Designing an antibody Fv against a META domain-containing protein

Target, a META domain-containing protein from Rhodobacterales (residues unprefixed): MPMRALIALLLISGCMRDETVSAYGAADVTWRLQELNGTAVSAPMTLEFLEGGALRGDAPCNQFNGLNTAPYPWFEVTQLILTERACPNLGAEVEFLSALQSMQQSEIAGATLILRHEDGREMVFSAGD

Starting Fv (heavy chain H:, light chain L:, each numbered sequentially): VH: EVQLVESGGGLVQPGGSLRLSCAASGFTFSNYGMHWVRKAPGKGLEWVARIYTSDGNTRYADSVKGRFTISADTSKNTAYLQMNSLRAEDTAVYYCSRPLVPVYTLLGYWGQGTLVTVSS VL: DIQMTQSPSSLSASVGDRVTITCRASQDIYNSLAWYQEKPGKAPKLLIYSANILQSGVPSRFSGSRSGTDFTLTISSLQPEDFATYYCQQLSSLLGTFGQGTKVEIK

Modelled complex:
């Protein structure tokens, strides 16, 4: 086998290590949305990071599951699936999910999680008990 | 830029089959549901089918259930509508569409459509 | 099933007119309603969702409102490019039922 093939196999094994925000303090916390694009939110919306890049949470109407496999400080929600409850406030649900899916960067600072878009939009979460 | 391009429309006899394709670009295909909506001559818009590309879950309008099958190939960023046992009332322009968010039928992005004519 | 009754089926108007189109749901759908514009030979375009939220890039002369199960699309000052067919769509069921459309024609 050529040396490059062996190195490629080792790199593949290394790339399976958790390098996401969950490895940098986000795991094992229920993150509660406090602000969306600078506006305080009143309805509970949550985000949790699980094993293997999985994530889940509560949107205003539905629960969701998805993935973030981007390495910290990058962020990208993929494969988003929702429960199918009727939604009394579709506008809030679309706003939350659209924001979440658009975010490109993450920052963990103690009990605060910030998701950011390159244009300055952001979602600010706090750790919940 | 989100782009959706339908193809595969044409003239077909009643009882025949056609397969429509929707080539998608400008977004991560596996993150969204894909929908088909049709507009028959002299009629309004009718939602036809959707597939969640993430888990393959499908739904159909009652008017097409059992005759039409929606599918997706994430390696080709393409959704399909297999139409069997076609009837005159299936004559329409068929649009593929992607929602604003992954799972609602809130259709923010549309292709130009492909015409299906079912006629003797 | 949730039925959407759209009225009028057609109307004639002049450039500059205020145009109002109504959609009634057969049951409570909260704010789960969208409006679309369709022009001949072109795909439908999403204008408004959640009853009153303008989609990005839609001119501010378009607005939506809700009173119970009655929903209204308003064009405050009709422009030449607004002659089209408009559809409401309920989003409370996951099937996304459309109204039958309202054609806005030149008077």
């Amino acid at each position: 086998m050529p040396m490059r093939a062996l190195i490629a196999l080792l790199l593949i094994s290394g790339c399976m290590r958790d390098e996401t925000v969950s490895a940098y303090g986000a795991a094992d916390v229920t993150w509660r949305l406090q602000e969306l694009n600078g506006t305080a939110v009143s309805a509970p919306m949550t985000l949790e990071f699980l094993e293997g890049g999985a994530l889940r949470g509560d949107a205003p109407c539905n629960q969701f599951n998805g993935l973030n496999t981007a390495p910290y400080p990058w962020f990208e929600v993929t494969q988003l699936i929702l429960t199918e409850r009727a939604c009394p406030n579709l506008g809030a649900e679309v706003e939350f999910l659209s924001a979440l899916q658009s975010m490109q960067q993450s920052e963990i600072a103690g009990a605060t999680l910030i998701l950011r878009h390159e244009d300055g939009r952001e979602m600010v979460f706090s750790a919940g008990d | 830029e989100v782009q959706l391009v339908e193809s595969g429309g044409g003239l077909v006899q009643p009882g025949g089959s056609l397969r429509l394709s929707c080539a998608a670009s400008g977004f991560t295909f596996s993150n969204y549901g894909m929908h088909w909506v049709r507009k028959a001559p002299g009629k309004g818009l009718e939602w036809v089918a959707r597939i969640y590309t993430s888990d393959g879950n499908t739904r159909y309008a009652d008017s097409v259930k059992g005759r039409f099958t929606i599918s997706a190939d994430t390696s080709k960023n393409t959704a399909y509508l297999q139409m069997n046992s076609l009837r005159a009332e299936d004559t329409a322009v068929y649009y593929c569409s992607r929602p604003l968010v992954p799972v609602y039928t809130l259709l923010g992005y549309w292709g130009q459509g492909t015409l299906v004519t079912v006629s003797s | 099933d949730i039925q959407m009754t759209q009225s009028p089926s057609s109307l004639s108007a002049s450039v500059g007119d205020r145009v109002t189109i109504t959609c009634r749901a057969s049951q409570d759908i909260y704010n789960s309603l969208a409006w679309y514009q369709e022009k001949p030979g072109k795909a439908p375009k999403l204008l408004i969702y959640s009853a009153n939220i303008l989609q990005s890039g839609v001119p501010s002369r378009f607005s939506g409102s809700r009173s119970g199960t009655d929903f209204t699309l308003t064009i405050s000052s009709l422009q030449p490019e607004d002659f089209a067919t408009y559809y409401c769509q309920q989003l409370s069921s996951l099937l996304g039922t459309f109204g039958q459309g309202t054609k806005v024609e030149i008077k």

All structures and binding effects here are computed predictions, not measurements.

Trial 1. Q: Would H:p.Asn31Asp + H:p.Tyr104Ser + L:p.Leu94Gln tighten or loosen the grip of the starting design, our baseline? A: Loosen it greatly, the prediction says. In CDR-H3, H:Tyr104 hydrogen-bonds to target Asn62 and Glu93 and lies against Leu90, a span serine probably cannot cover. The variant cannot be placed reliably, so its contacts are unknown.

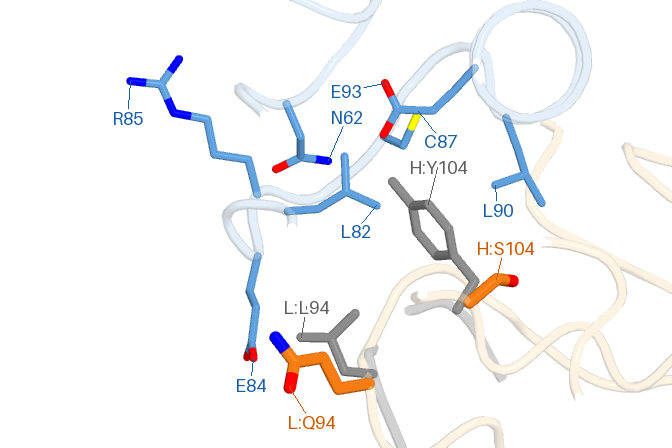
H:p.Tyr104Ser + L:p.Leu94Gln overlaid on the baseline pose, with old side chains gray, new ones orange, and target residues including Asn62, Glu84 and Glu93 blue. The close-ups each come from a single predicted structure, whose polar contacts are dashed; the discussion ignores those that don't recur across predictions.

Trial 2. Q: Does H:p.Asn31Asp + L:p.Leu94Gln reduce affinity for the target? A: Yes, it reduces predicted affinity. H:Asn31 in CDR-H1 touches Thr78 and hydrogen-bonds to the Gln79 backbone, while L:Leu94 in CDR-L3 meets Glu84. The new pose is uncertain, but the loss is milder than in trial 1, which points to H:p.Tyr104Ser as the extra cost there.

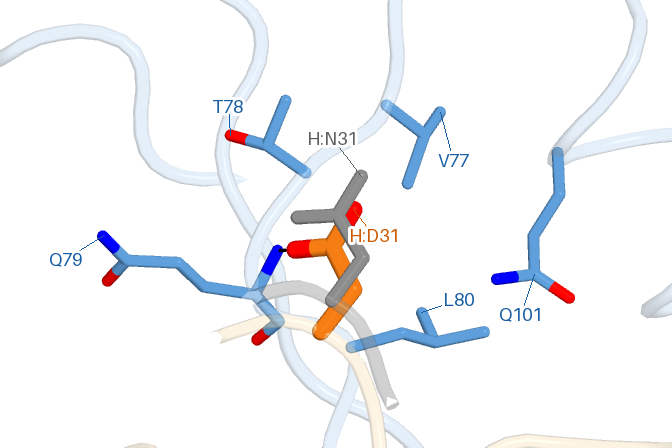
H:p.Asn31Asp with target Val77, Thr78 and Gln79.

Trial 3. Q: I'm curious whether H:p.Ser54Asn + L:p.Ser50Asp + L:p.Leu94Phe leaves the target bound more firmly than the baseline does. A: No, less firmly, as modelled. The original residues contact Ile81, the Gly91 backbone and Glu84, respectively. Aspartate may fail to replace the hydrogen bond from L:Ser50, though no dependable pose supports that guess.

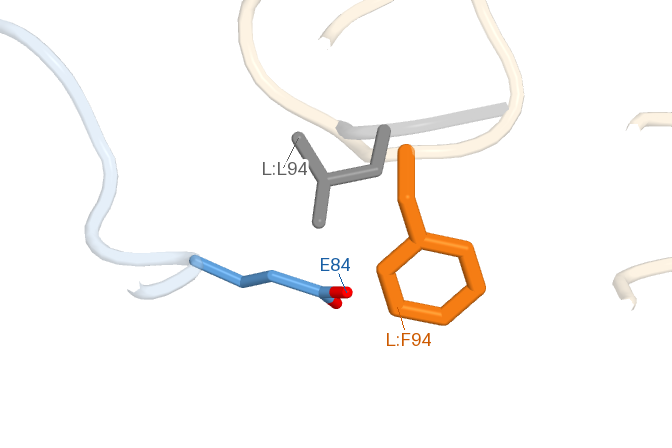
L:p.Leu94Phe overlaid on the baseline pose, with target Glu84.

Trial 4. Q: Would H:p.Val101Ala + H:p.Pro102Arg + L:p.Ser92Asp tighten or loosen the grip? A: Loosen it sharply, by prediction. H:Val101 rests on the target helix at Val94, Leu97 and Ser98, H:Pro102 meets Leu80 and Gln101, and L:Ser92 only grazes Ala86. The variant's placement is unresolved, but trimming one side chain and adding charge plausibly spoils a largely nonpolar fit.

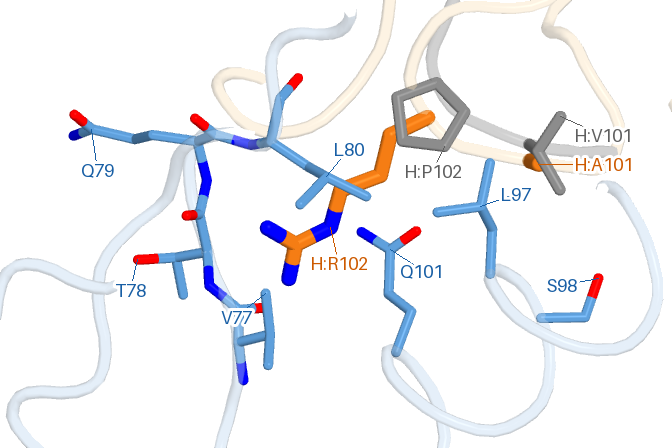
H:p.Val101Ala + H:p.Pro102Arg overlaid on the baseline pose, with target Leu80, Leu97 and Gln101.

Trial 5. Q: Does H:p.Asn31Leu + H:p.Tyr104Asp reduce affinity? A: Yes, computed affinity falls steeply. Leucine's side chain cannot hydrogen-bond to Gln79 as H:Asn31 does, and H:Asp104 would replace a ring with a negative charge near Glu93. Either could matter, and no trustworthy pose settles it.

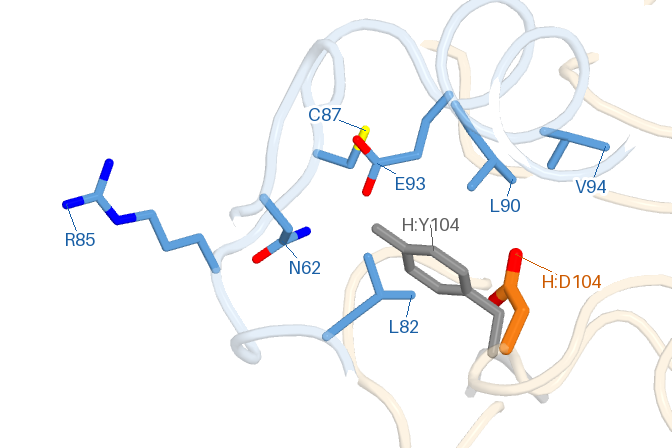
H:p.Tyr104Asp overlaid on the baseline pose, with target Asn62, Leu90 and Glu93.

Trial 6. Q: I would appreciate your insight: does H:p.Tyr52Arg + H:p.Ser54Phe + L:p.Leu94Gln hold the target more firmly? A: Yes, more firmly in the model, and this becomes the baseline. In CDR-H2, H:Tyr52 hardly reaches Glu84, whereas H:Arg52 lies against Ile81. H:Phe54 keeps serine's Ile81 contact and adds Gln79, and L:Gln94 stays against Glu84. Fuller coverage of this target loop may outweigh losing the hydrogen bond from H:Asn31 to Gln79 and the salt bridge from H:Arg50 to Glu84.

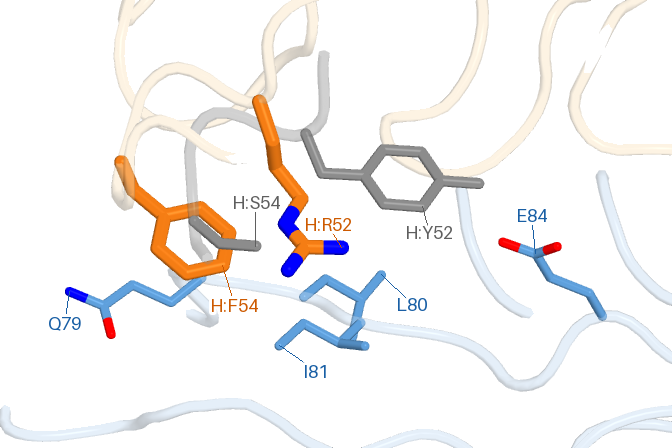
H:p.Tyr52Arg + H:p.Ser54Phe with target Gln79, Ile81 and Glu84.

Trial 7. Q: Would H:p.Asn31Asp + H:p.Val103Ile + H:p.Tyr104Ser tighten or loosen the new baseline's grip? A: Loosen it severely, as computed. In the baseline, H:Asn31 touches Thr78 and H:Val103 lies along Leu80, Ile81 and Leu82. Their replacements cannot be located reliably, but trials 1 and 2 make the missing tyrosine the leading suspect.

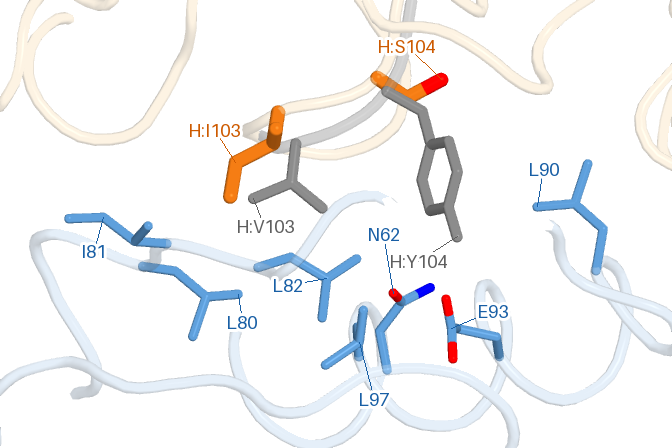
H:p.Val103Ile + H:p.Tyr104Ser overlaid on the baseline pose, with target Ile81, Leu82 and Glu93.

Trial 8. Q: Does H:p.Tyr32Arg + H:p.Tyr104Phe reduce affinity? A: Yes, it is expected to. H:Phe104 still meets Leu90 and Glu93 but loses Leu82 and the hydrogen bonds to Asn62 and Glu93. H:Arg32 turns a glancing contact with Gln101 into a hydrogen bond, and H:Asn31 regains its bond to Gln79. A loss despite those gains suggests that the hydroxyl of H:Tyr104 matters.

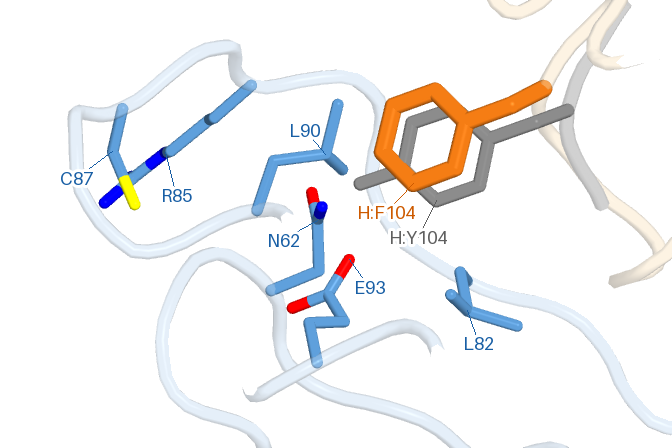
H:p.Tyr104Phe with target Asn62, Leu90 and Glu93.

Trial 9. Q: I wonder whether H:p.Tyr32Asp + L:p.Ile53Tyr + L:p.Leu91Gly leaves the target bound more firmly. A: No, less firmly, by prediction. L:Tyr53 keeps isoleucine's Gly91 contact and adds Glu95 and a hydrogen bond to the Ala92 backbone. However, L:Gly91 gives up Leu90, H:Asp32 loses a faint touch on Gln101, and CDR-H3 sheds contacts with Leu80, Ile81 and Ser98. The lost packing probably dominates.

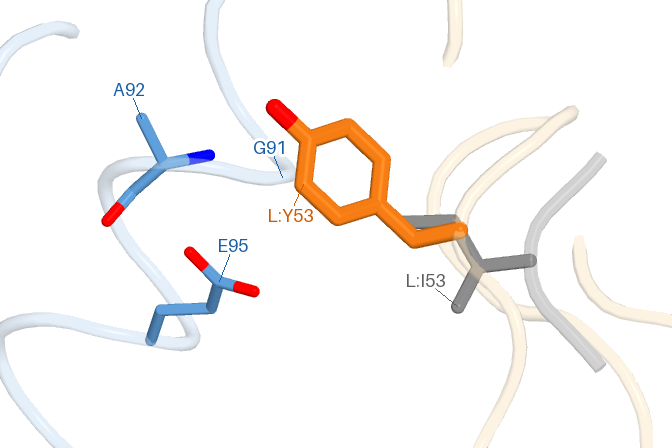
L:p.Ile53Tyr with target Gly91, Ala92 and Glu95.

Trial 10. Q: Would H:p.Val103Arg + L:p.Ser50Arg + L:p.Gln94Glu tighten or loosen the grip? A: Loosen it drastically, in the model. H:Val103 faces nonpolar Leu80, Ile81 and Leu82, and L:Ser50 sits against Leu90 and Gly91, so arginines may crowd both sites. L:Glu94 could also repel Glu84. With no settled pose, these remain guesses.

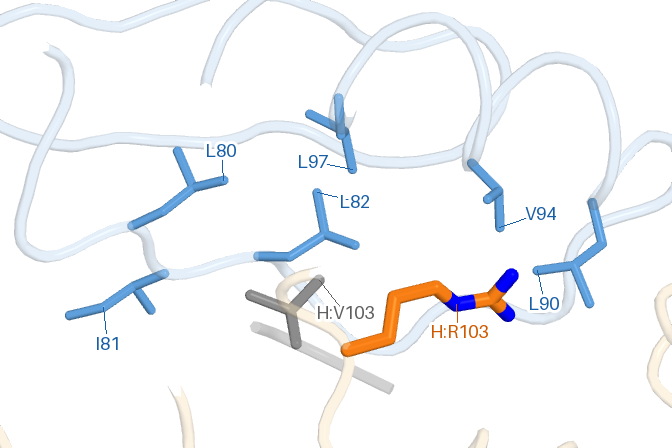
H:p.Val103Arg overlaid on the baseline pose, with target Leu80, Ile81 and Leu82.

Trial 11. Q: Does H:p.Tyr104Ser + L:p.Ser32Ala + L:p.Leu91Phe reduce affinity? A: Yes, predicted affinity drops a long way. Besides losing the tyrosine, the variant lacks the hydroxyl of L:Ser32, which bonds to the Cys87 backbone, and enlarges a residue that rests on Leu90. Its pose is unclear, and the effects cannot be separated.

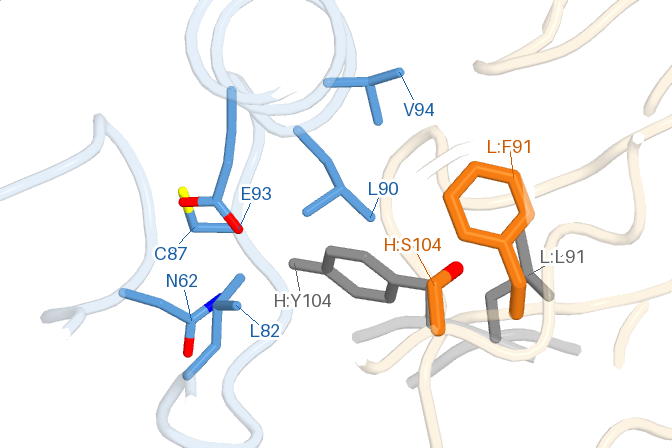
H:p.Tyr104Ser + L:p.Leu91Phe with target Cys87, Leu90 and Glu93.

Trial 12. Q: I'm curious whether H:p.Val103Gly + L:p.Ser92Leu holds the target more firmly than the baseline does. A: Yes, far more firmly by prediction, and both swaps are carried forward. L:Leu92 reaches Ala86, where serine has no stable contact, and H:Arg59 gains a salt bridge to Glu84. Yet H:Gly103 gives up valine's contacts with Leu80, Ile81 and Leu82, and L:Tyr30 leaves Cys87. Contacts alone do not explain so large a gain; glycine may let CDR-H3 settle with less strain.

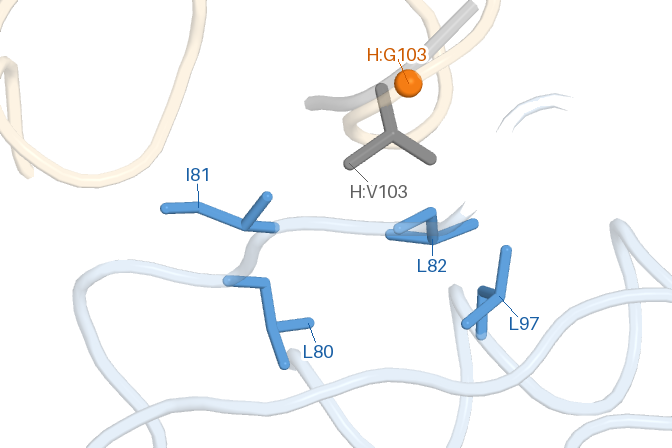
H:p.Val103Gly with target Leu80, Ile81 and Leu82.

Trial 13. Q: Would H:p.Phe54Ala + H:p.Gly108Ala tighten or loosen the grip? A: Tighten it, as computed, giving a new baseline. H:Ala54 still touches Gln79 and Ile81, so the ring appears dispensable. H:Asn31 gains hydrogen bonds to the Val77 and Gln79 backbones, and H:Arg50 recovers its salt bridge to Glu84. Neither H:Gly108 nor H:Ala108 makes lasting target contact, so any effect there is presumably indirect.

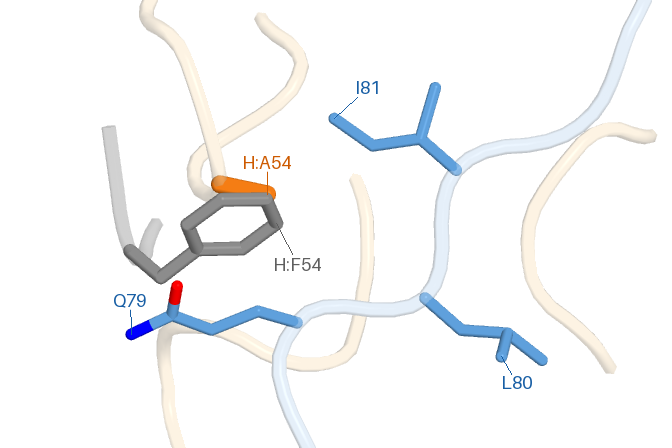
H:p.Phe54Ala with target Gln79, Leu80 and Ile81.

Trial 14. Q: Does H:p.Val101Lys + L:p.Tyr30Trp reduce affinity? A: Yes, modelled affinity is much lower. Lysine would bring charge to the Val94 and Leu97 patch that H:Val101 covers, and tryptophan may fit Pro88 less well than L:Tyr30 does. No reliable pose emerges to check either idea.

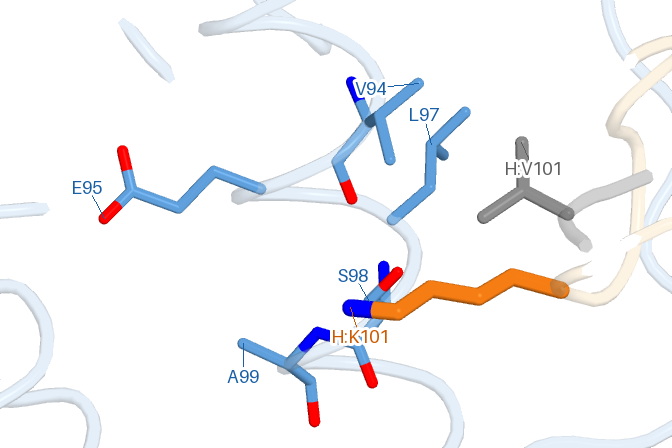
H:p.Val101Lys overlaid on the baseline pose, with target Val94, Leu97 and Ser98.

Trial 15. Q: I would welcome your view: does H:p.Asn31His + H:p.Leu100Glu leave the target bound more firmly? A: No, far less firmly, the model predicts. H:His31 touches Glu76 and Thr78 and bonds to Gln101 through its own backbone, but loses asparagine's bonds to Val77 and Gln79. H:Glu100, like leucine, only brushes the helix, and H:Arg52 leaves Ile81. These losses, perhaps with the charge near Val94, seem to outweigh new light-chain hydrogen bonds to the Thr83 and Cys87 backbones.

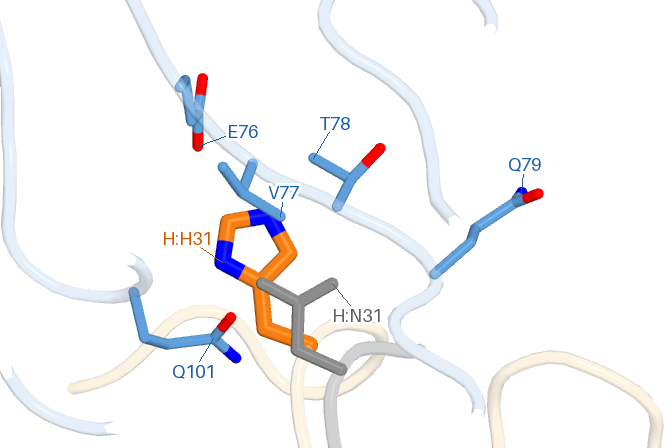
H:p.Asn31His with target Glu76, Thr78, Gln79 and Gln101.

The best design comes from trial 13 and is predicted to bind far better than the start, in a confidently modelled complex. It carries H:p.Tyr52Arg + H:p.Ser54Ala + H:p.Val103Gly + H:p.Gly108Ala + L:p.Ser92Leu + L:p.Leu94Gln.

Final sequence: VH: EVQLVESGGGLVQPGGSLRLSCAASGFTFSNYGMHWVRKAPGKGLEWVARIRTADGNTRYADSVKGRFTISADTSKNTAYLQMNSLRAEDTAVYYCSRPLVPGYTLLAYWGQGTLVTVSS VL: DIQMTQSPSSLSASVGDRVTITCRASQDIYNSLAWYQEKPGKAPKLLIYSANILQSGVPSRFSGSRSGTDFTLTISSLQPEDFATYYCQQLLSQLGTFGQGTKVEIK

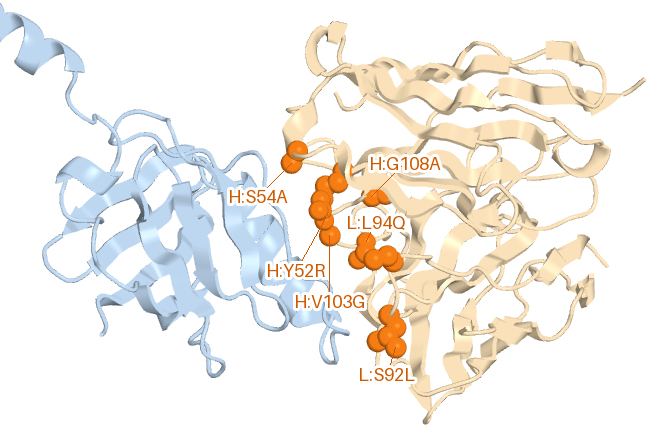
The final complex, with the target pale blue, the binder pale orange and side chains that differ from the start as orange spheres.

At the target helix, the predictions favor H:Tyr104, whose ring covers Leu90 while it hydrogen-bonds to Asn62 and Glu93. Compact, nonpolar H:Val101 and H:Pro102 cover Val94, Leu97 and nearby Leu80, with L:Leu91 against Leu90.

Along the target loop, they favor nonpolar contact with Ile81 and Ala86, from H:Ala54 and L:Leu92, and positive charge around Glu84, from H:Arg50, H:Arg52 and H:Arg59. Small polar residues suit the exposed backbone: H:Asn31 at Val77 and Gln79, L:Ser32 at Cys87, and L:Ser50 at the helix's Gly91. Bulk is not always needed, since the best design has H:Gly103 and H:Ala54.

The predictions disfavor designs that replace H:Tyr104 or H:Asn31, or that put charged side chains against the nonpolar patches. Because swaps come in groups, most of these preferences describe combinations, and the case for keeping H:Tyr104 is the firmest.